Scientist: The target is the dimerization domain of a bacterial pyridine nucleotide-disulfide oxidoreductase: MCSSDLSAMPAVVFTDPQAATVGLTEAQARIQGIKADSRTLSLENVPRALANFETAGFIKLVVEKESGRLIGAQILAPEAGEMIQTAVLAIRNRMTVQALADQLFPYLTLVEGLKLCAQTFSKDVKQLSCCAG

The starting nanobody, numbered sequentially, is: QVQLQESGGGLVQPGGSLRLSCAASGFTLSQFNNYWVRQAPEKGLEWVSVIDESKDTQYYADSVKGRFTVSRDNAKNTLYLQMNSLKPEDAAQYYCAKDGGDDESGGFGVRGQGTQVTVSS

This is the structural model for those sequences.
Amino acid sequence: MCSSDLSAMPAVVFTDPQAATVGLTEAQARIQGIKADSRTLSLENVPRALANFETAGFIKLVVEKESGRLIGAQILAPEAGEMIQTAVLAIRNRMTVQALADQLFPYLTLVEGLKLCAQTFSKDVKQLSCCAG
Amino acid sequence: QVQLQESGGGLVQPGGSLRLSCAASGFTLSQFNNYWVRQAPEKGLEWVSVIDESKDTQYYADSVKGRFTVSRDNAKNTLYLQMNSLKPEDAAQYYCAKDGGDDESGGFGVRGQGTQVTVSS
């Protein structure tokens, strides 16, 4: 029951597309003395967004650099408010971004983009596999 | 204490240009992603543009891509939206916003009073 529980509170703005956030930005992490890293994936690289012709937006994941632990997420996407809950749970359960990248996600969903973004911490975006677990 | 002040709106002919400004006080814009959103009459809020904390990431709604440019001057704590080739469909109240967090703003969605852009005669 510390301030970290409150920092895992998601926020959503119901714009079109939606904006949703949880946790820390890279700059906020730095102010707290946390060494952070981040990756941003354009929705142009998310197969469901392409299939729906709704590619305006992004998924950004922020990690603690040494441990790889997910500490923040910022999403602009048609279902960002639904997608952010996966990041909330990952942060609360102290998942690493590698663990997130290794999860099975429902194929051809917007939330699968979180897995794809997580993979960019170890892969070039050109090397992303839409069908590999 | 936390405030965003939009300015620079006005009446312009189709094809014209405007530059919107958003001055922030009580917090530092570069700690957050910063957004431009707009609302036309009888419509919901529409996302227009975003610039991230490092200024490396800038995205635009398809309807404005190639015509609008978002930027931020960190020293002035001010966000800008350069709007070129304006269309009647761009007429709206424009707001700047930041994403949420555990700051004095109460976490989410701080925006100002907005500035009106009117296109046509």

Colleague: All structures and substitution effects here come from computational predictions, with nothing measured.

Scientist: What do the binder substitutions Q31->N, D52->S, G101->A and F108->D do together?

Colleague: Predicted binding is much weaker. In CDR1, the shorter N31 loses target I31. CDR2 gives up the salt bridge from D52 to target K60, and CDR3 loses the hydrophobic contact of F108 with target V13, while A101 adds little. Framework W47 also loses its backbone hydrogen bond to target D16. The starting sequence remains the working design.

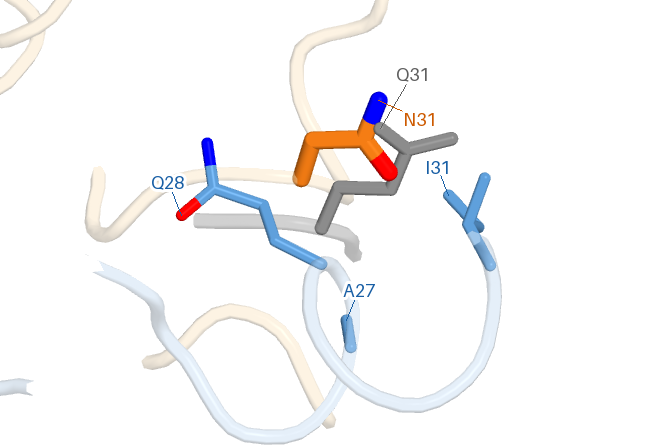
Q31->N is shown near target A27, Q28 and I31, with the old side chain gray, the new one orange and target residues blue. Throughout, dashed lines are the polar contacts of just the one model drawn; the description keeps to bonds found in a majority of the models.

Scientist: What about N33->E in CDR1 with D102->E in CDR3?

Colleague: That variant has weaker predicted binding. N33 only grazes the target, whereas E33 forms a salt bridge with target K60 and rests against Q74. Binder E102 just reaches target M9. These added contacts don't explain the decline.

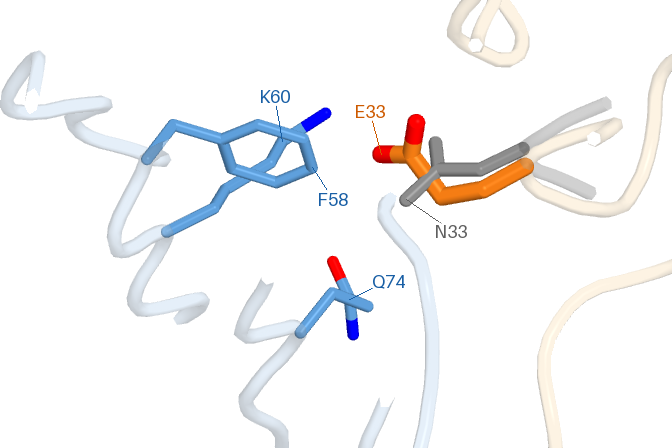
N33->E is shown beside target F58, K60 and Q74.

Scientist: And S30->F, E53->L and D99->Y, one in each CDR?

Colleague: Binding is predicted to weaken. E53 pairs with target K60 and hydrogen-bonds to the backbone of target E26 and A27. Leucine's side chain can do neither, a plausible cause. F30, like the serine, hardly reaches target A27, and Y99 trades target T21 for V13 and A19.

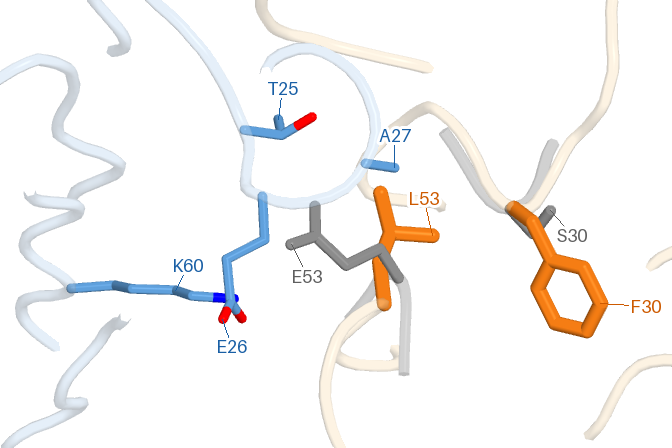
E53->L and S30->F appear with target T25, E26, A27 and K60.

Scientist: How do N33->L, Y59->W and G101->P fare?

Colleague: Predicted binding is stronger, and this becomes the working design. L33 settles against target F58 and Q74, which may help by covering an aromatic surface with a nonpolar side chain. W59 in CDR2 keeps the tyrosine's contact with target F58, and P101 brushes target M9 and A11. Binder D52 loses its salt bridge, but E53 no longer sits close to the like charge of target E26. No single substitution can take the credit.

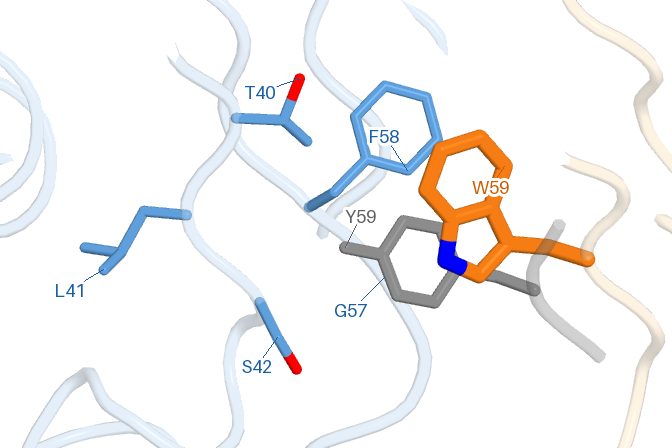
Y59->W is shown with target T40, S42 and F58.

Scientist: From there, what happens with L33->F, D99->Y and F108->R?

Colleague: They weaken predicted binding. F33 adds contact with target K60, and Y99 reaches target V13 and A19 while keeping T21. However, R108 loses the phenylalanine's contact with target V13, so a charge may be a poor fit beside that nonpolar patch.

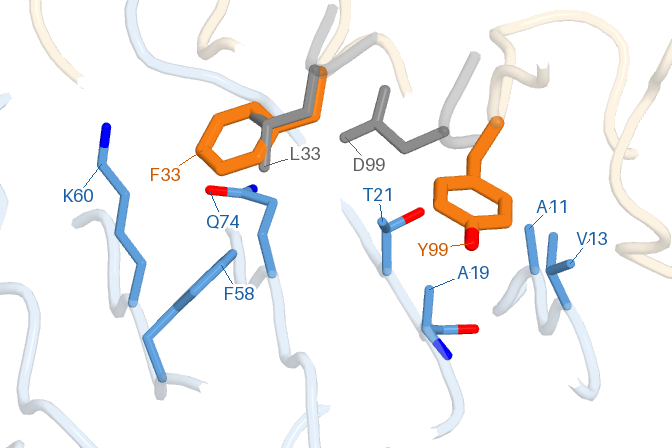
D99->Y and L33->F appear with target V13, A19, T21, F58, K60 and Q74.

Scientist: Suppose the substitutions are E53->R and F108->Y.

Colleague: Predicted binding is far weaker, and the binder's placement is too uncertain to read contacts from. Arginine replaces the acidic partner of target K60 with another positive charge, which may be the larger problem.

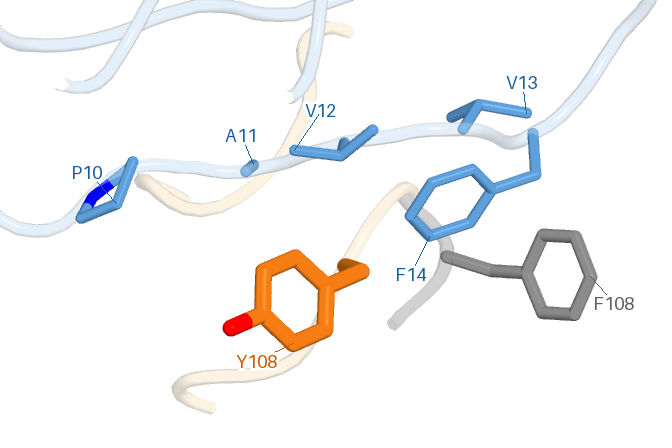
F108->Y is shown near target A11, V13 and F14, with the variant laid onto the working design's pose.

Scientist: What about Y35->W in CDR1 with E53->H?

Colleague: The prediction is much weaker binding. H53 only skims target E26 and A27, without the glutamate's salt bridge or backbone hydrogen bond. The bulkier W35 reaches target L76 as well as A19, but the binder shifts and its D99 leaves target T21.

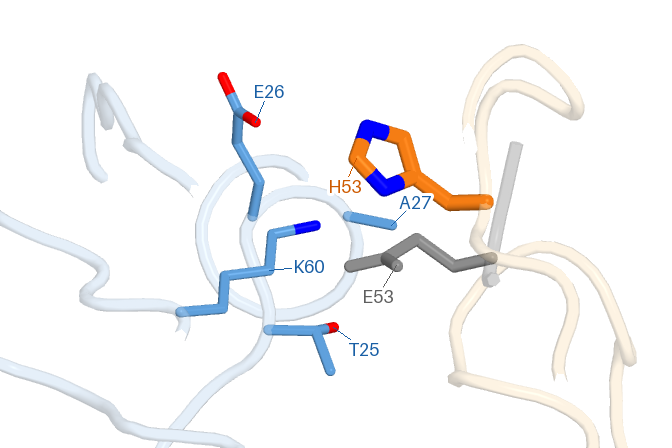
E53->H is shown beside target T25, E26, A27 and K60.

Scientist: What comes of L33->F, E53->D, D56->G and W59->Y?

Colleague: Stronger predicted binding, so all four enter the working design. D53 keeps the salt bridge to target K60 and hydrogen-bonds to T25 and the backbone of both E26 and A27, suggesting that the shorter acid fits this helix start better. F33 lies against target K60 as well as F58 and Q74. Y59 still meets target F58, and position 56 makes no lasting contact either way. Nearby, binder D52 regains its salt bridge and S54 hydrogen-bonds to target E26, so the gain may be shared.

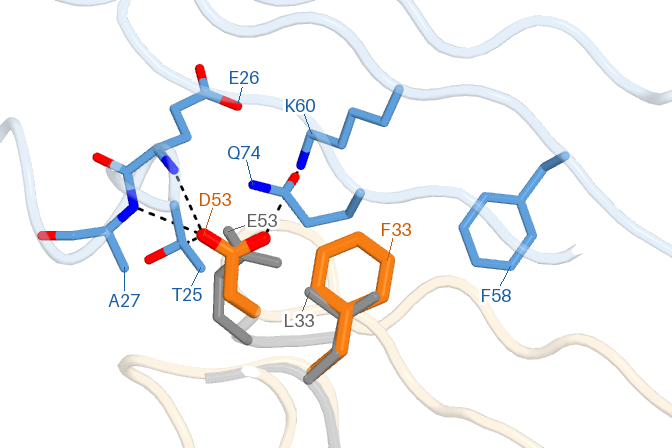
E53->D and L33->F appear with target T25, E26, A27, F58, K60 and Q74.

Scientist: And D99->I with G107->E, both in CDR3?

Colleague: Predicted binding strengthens, and both are carried forward. Where D99 meets only target T21, I99 spans A11, V13, A19 and T21. A branched hydrocarbon plausibly suits this largely nonpolar strand surface better than a charge does. E107 loses the glycine's faint contact with target A11, while binder F108 picks up target M9.

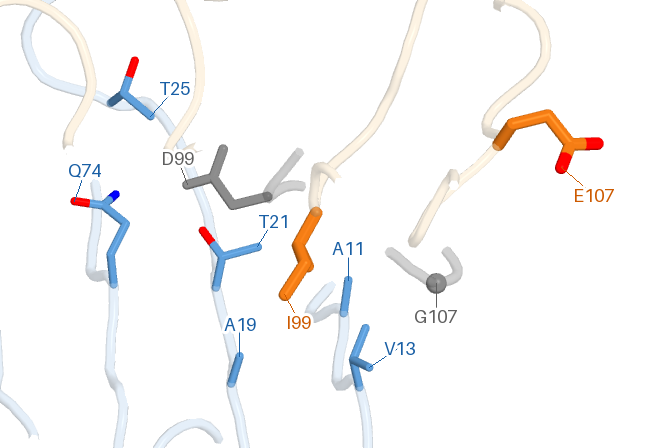
D99->I and G107->E are shown with target A11, V13, A19 and T21.

Scientist: How does CDR2 respond to D53->R and S54->L?

Colleague: Binding is predicted to be far weaker, with no reliable placement of the binder. In the working design, S54 now only grazes target R30, whereas D53 holds target K60 and the helix backbone. Reversing that charge is the likelier cause.

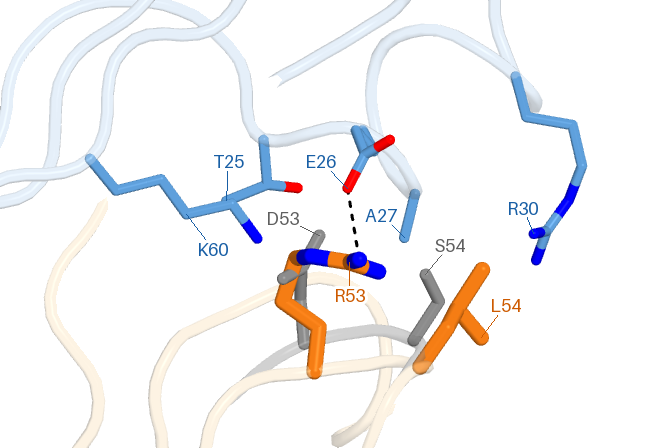
D53->R and S54->L appear near target T25, E26, A27, R30 and K60.

Scientist: What about D52->W with D53->E?

Colleague: This pair makes predicted binding much weaker. D52 has only a marginal contact with target K60 at this stage, while W52 presses against F58 and K60. E53 keeps the salt bridge but loses the backbone hydrogen bonds and approaches the negative charge of target E26. The binder shifts, perhaps to accommodate the tryptophan, and its W47 loses the hydrogen bond to target D16.

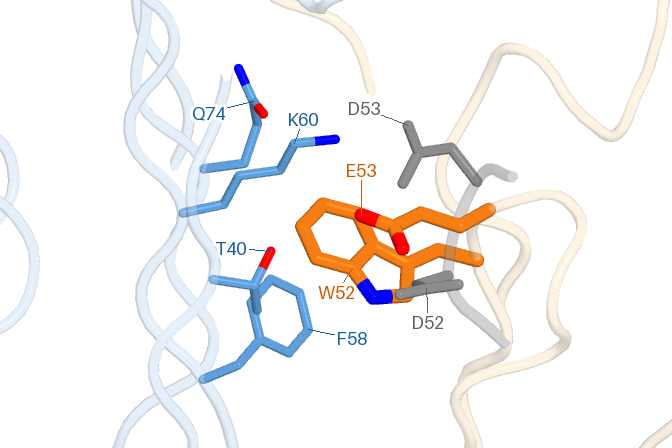
D53->E and D52->W are shown with target T40, F58, K60 and Q74, with the old binder laid onto the new pose.

Scientist: And D53->E alongside Y35->F and G100->P?

Colleague: Predicted binding comes out weaker. Here E53 preserves the aspartate's contacts, F35 adds target L76, and P100 in CDR3 rests on target T21 and T25. But binder I99 loses target A11 and A19, and binder V50 loses target F58. The new packing may come at the expense of better packing elsewhere.

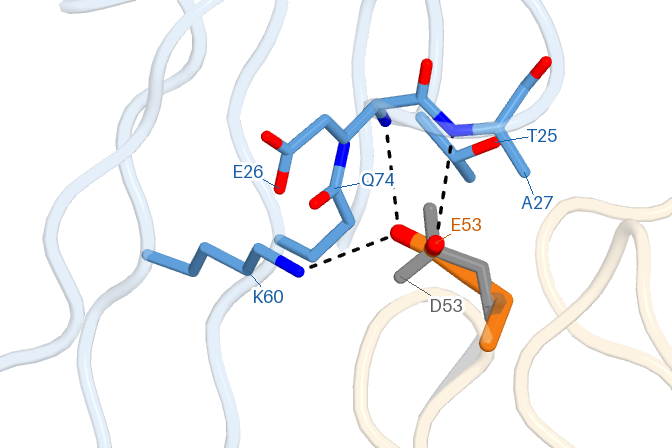
D53->E is shown beside target T25, E26, A27 and K60.

Scientist: What do S54->P in CDR2 and D103->I in CDR3 give?

Colleague: A variant with weaker predicted binding. P54 gains contact with target E26, but neighboring D53 loses its hydrogen bond to that residue's backbone and its contact with target T25. Proline's rigid ring may distort the loop. Position 103 has no stable contact before or after.

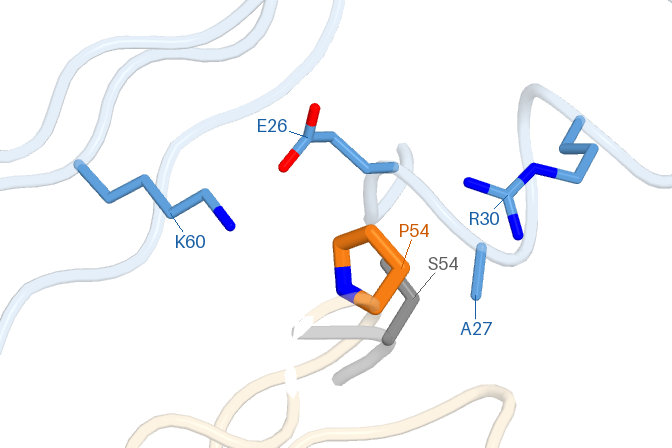
S54->P appears with target E26, A27, R30 and K60.

Scientist: How about F32->Y, Y35->E and Y59->P?

Colleague: Predicted binding weakens sharply. E35 loosens the tyrosine's contact with target A19 and brings a charge to a mostly nonpolar patch. P59 still meets target F58, though proline could strain the binder's backbone, and position 32 in CDR1 stays peripheral. Binder F108 also moves from target M9 and A11 to V13.

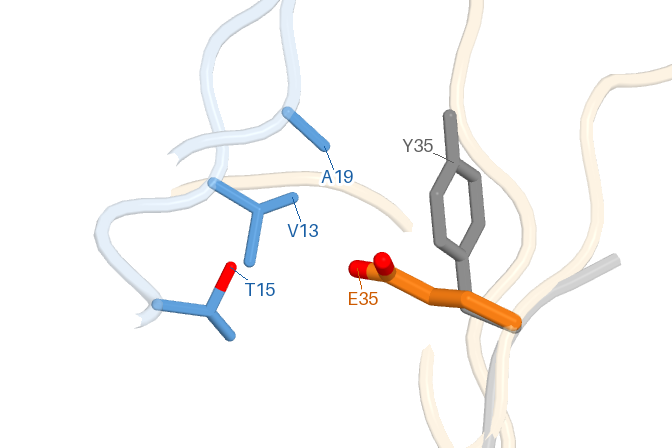
Y35->E is shown near target V13, T15 and A19.

Scientist: What if Y35->F, D52->N, Y59->L and F108->Y are combined?

Colleague: Much weaker binding is predicted. F35 exchanges target A19 for V13, and Y108 likewise leaves target M9 and A11 for V13. N52 remains at the fringe of target K60. L59 keeps contact with target F58, but binder V50 loses it. These modest rearrangements don't clearly explain so large a drop.

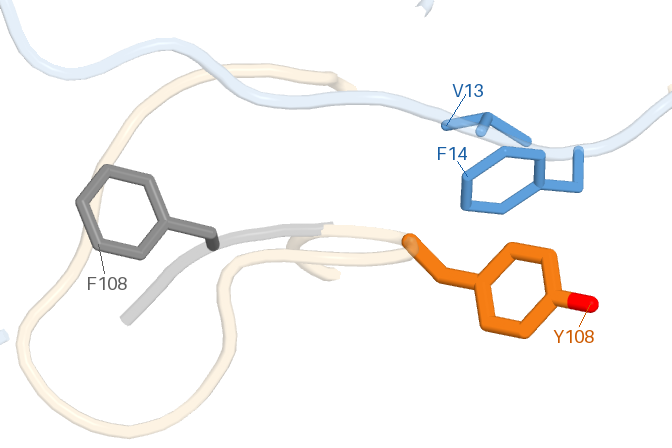
F108->Y is shown beside target V13 and F14, with the old binder laid onto the new pose.

Scientist: And Q31->F, F33->W and D53->N?

Colleague: Predicted binding is far weaker. F31 keeps the backbone hydrogen bond to target T25 but loses Q28, and W33 meets the same residues as F33. N53 hydrogen-bonds to target T25 but lacks the salt bridge to K60 and the bonds to the helix backbone. Asparagine is about the size of aspartate, which points to the missing charge, although the larger rings could contribute.

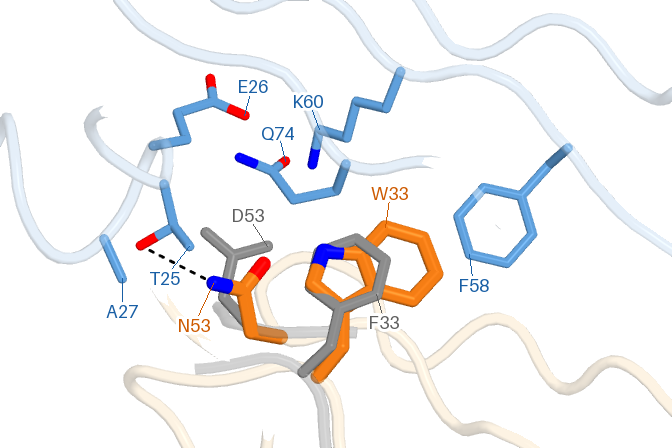
D53->N and F33->W appear with target T25, E26, A27, F58, K60 and Q74.

Scientist: Which design is best overall?

Colleague: The working design carrying N33->F, E53->D, D56->G, D99->I, G101->P and G107->E relative to the start. Its predicted binding is much stronger than the starting design's, and its interface is modelled with confidence: QVQLQESGGGLVQPGGSLRLSCAASGFTLSQFFNYWVRQAPEKGLEWVSVIDDSKGTQYYADSVKGRFTVSRDNAKNTLYLQMNSLKPEDAAQYYCAKIGPDDESGEFGVRGQGTQVTVSS

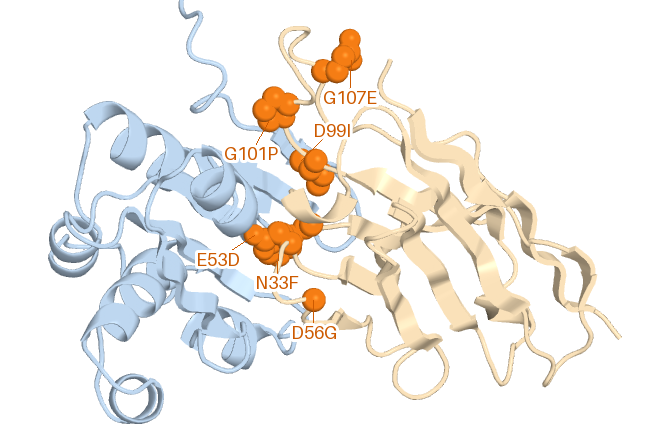
The final complex shows the target in pale blue and the binder in pale orange, with side chains that differ from the start as orange spheres.

Scientist: So what does this target want from a binder?

Colleague: The predictions favor an acid at binder position 53, preferably aspartate, to pair with target K60 and accept hydrogen bonds from the backbone of target E26 and A27. They also favor hydrophobic cover for target F58, supplied by binder F33, V50 and Y59. The patch formed by target M9, A11, V13, A19 and T21 suits a branched nonpolar residue at binder position 99, alongside aromatic Y35 and F108. Framework V37, L45 and W47 engage the target loop from T15 to P17, the latter two through backbone hydrogen bonds as well, while binder Q31 bonds to target T25.

Because the substitutions come in groups, each preference is an inference. With that caveat, the predictions disfavor removing or reversing the charge at binder position 53, placing tyrosine at 99 or proline at 54 or 59, and replacing Y35, D52 or F108. They tend to favor added packing where the polar contacts around position 53 and the existing hydrophobic contacts survive.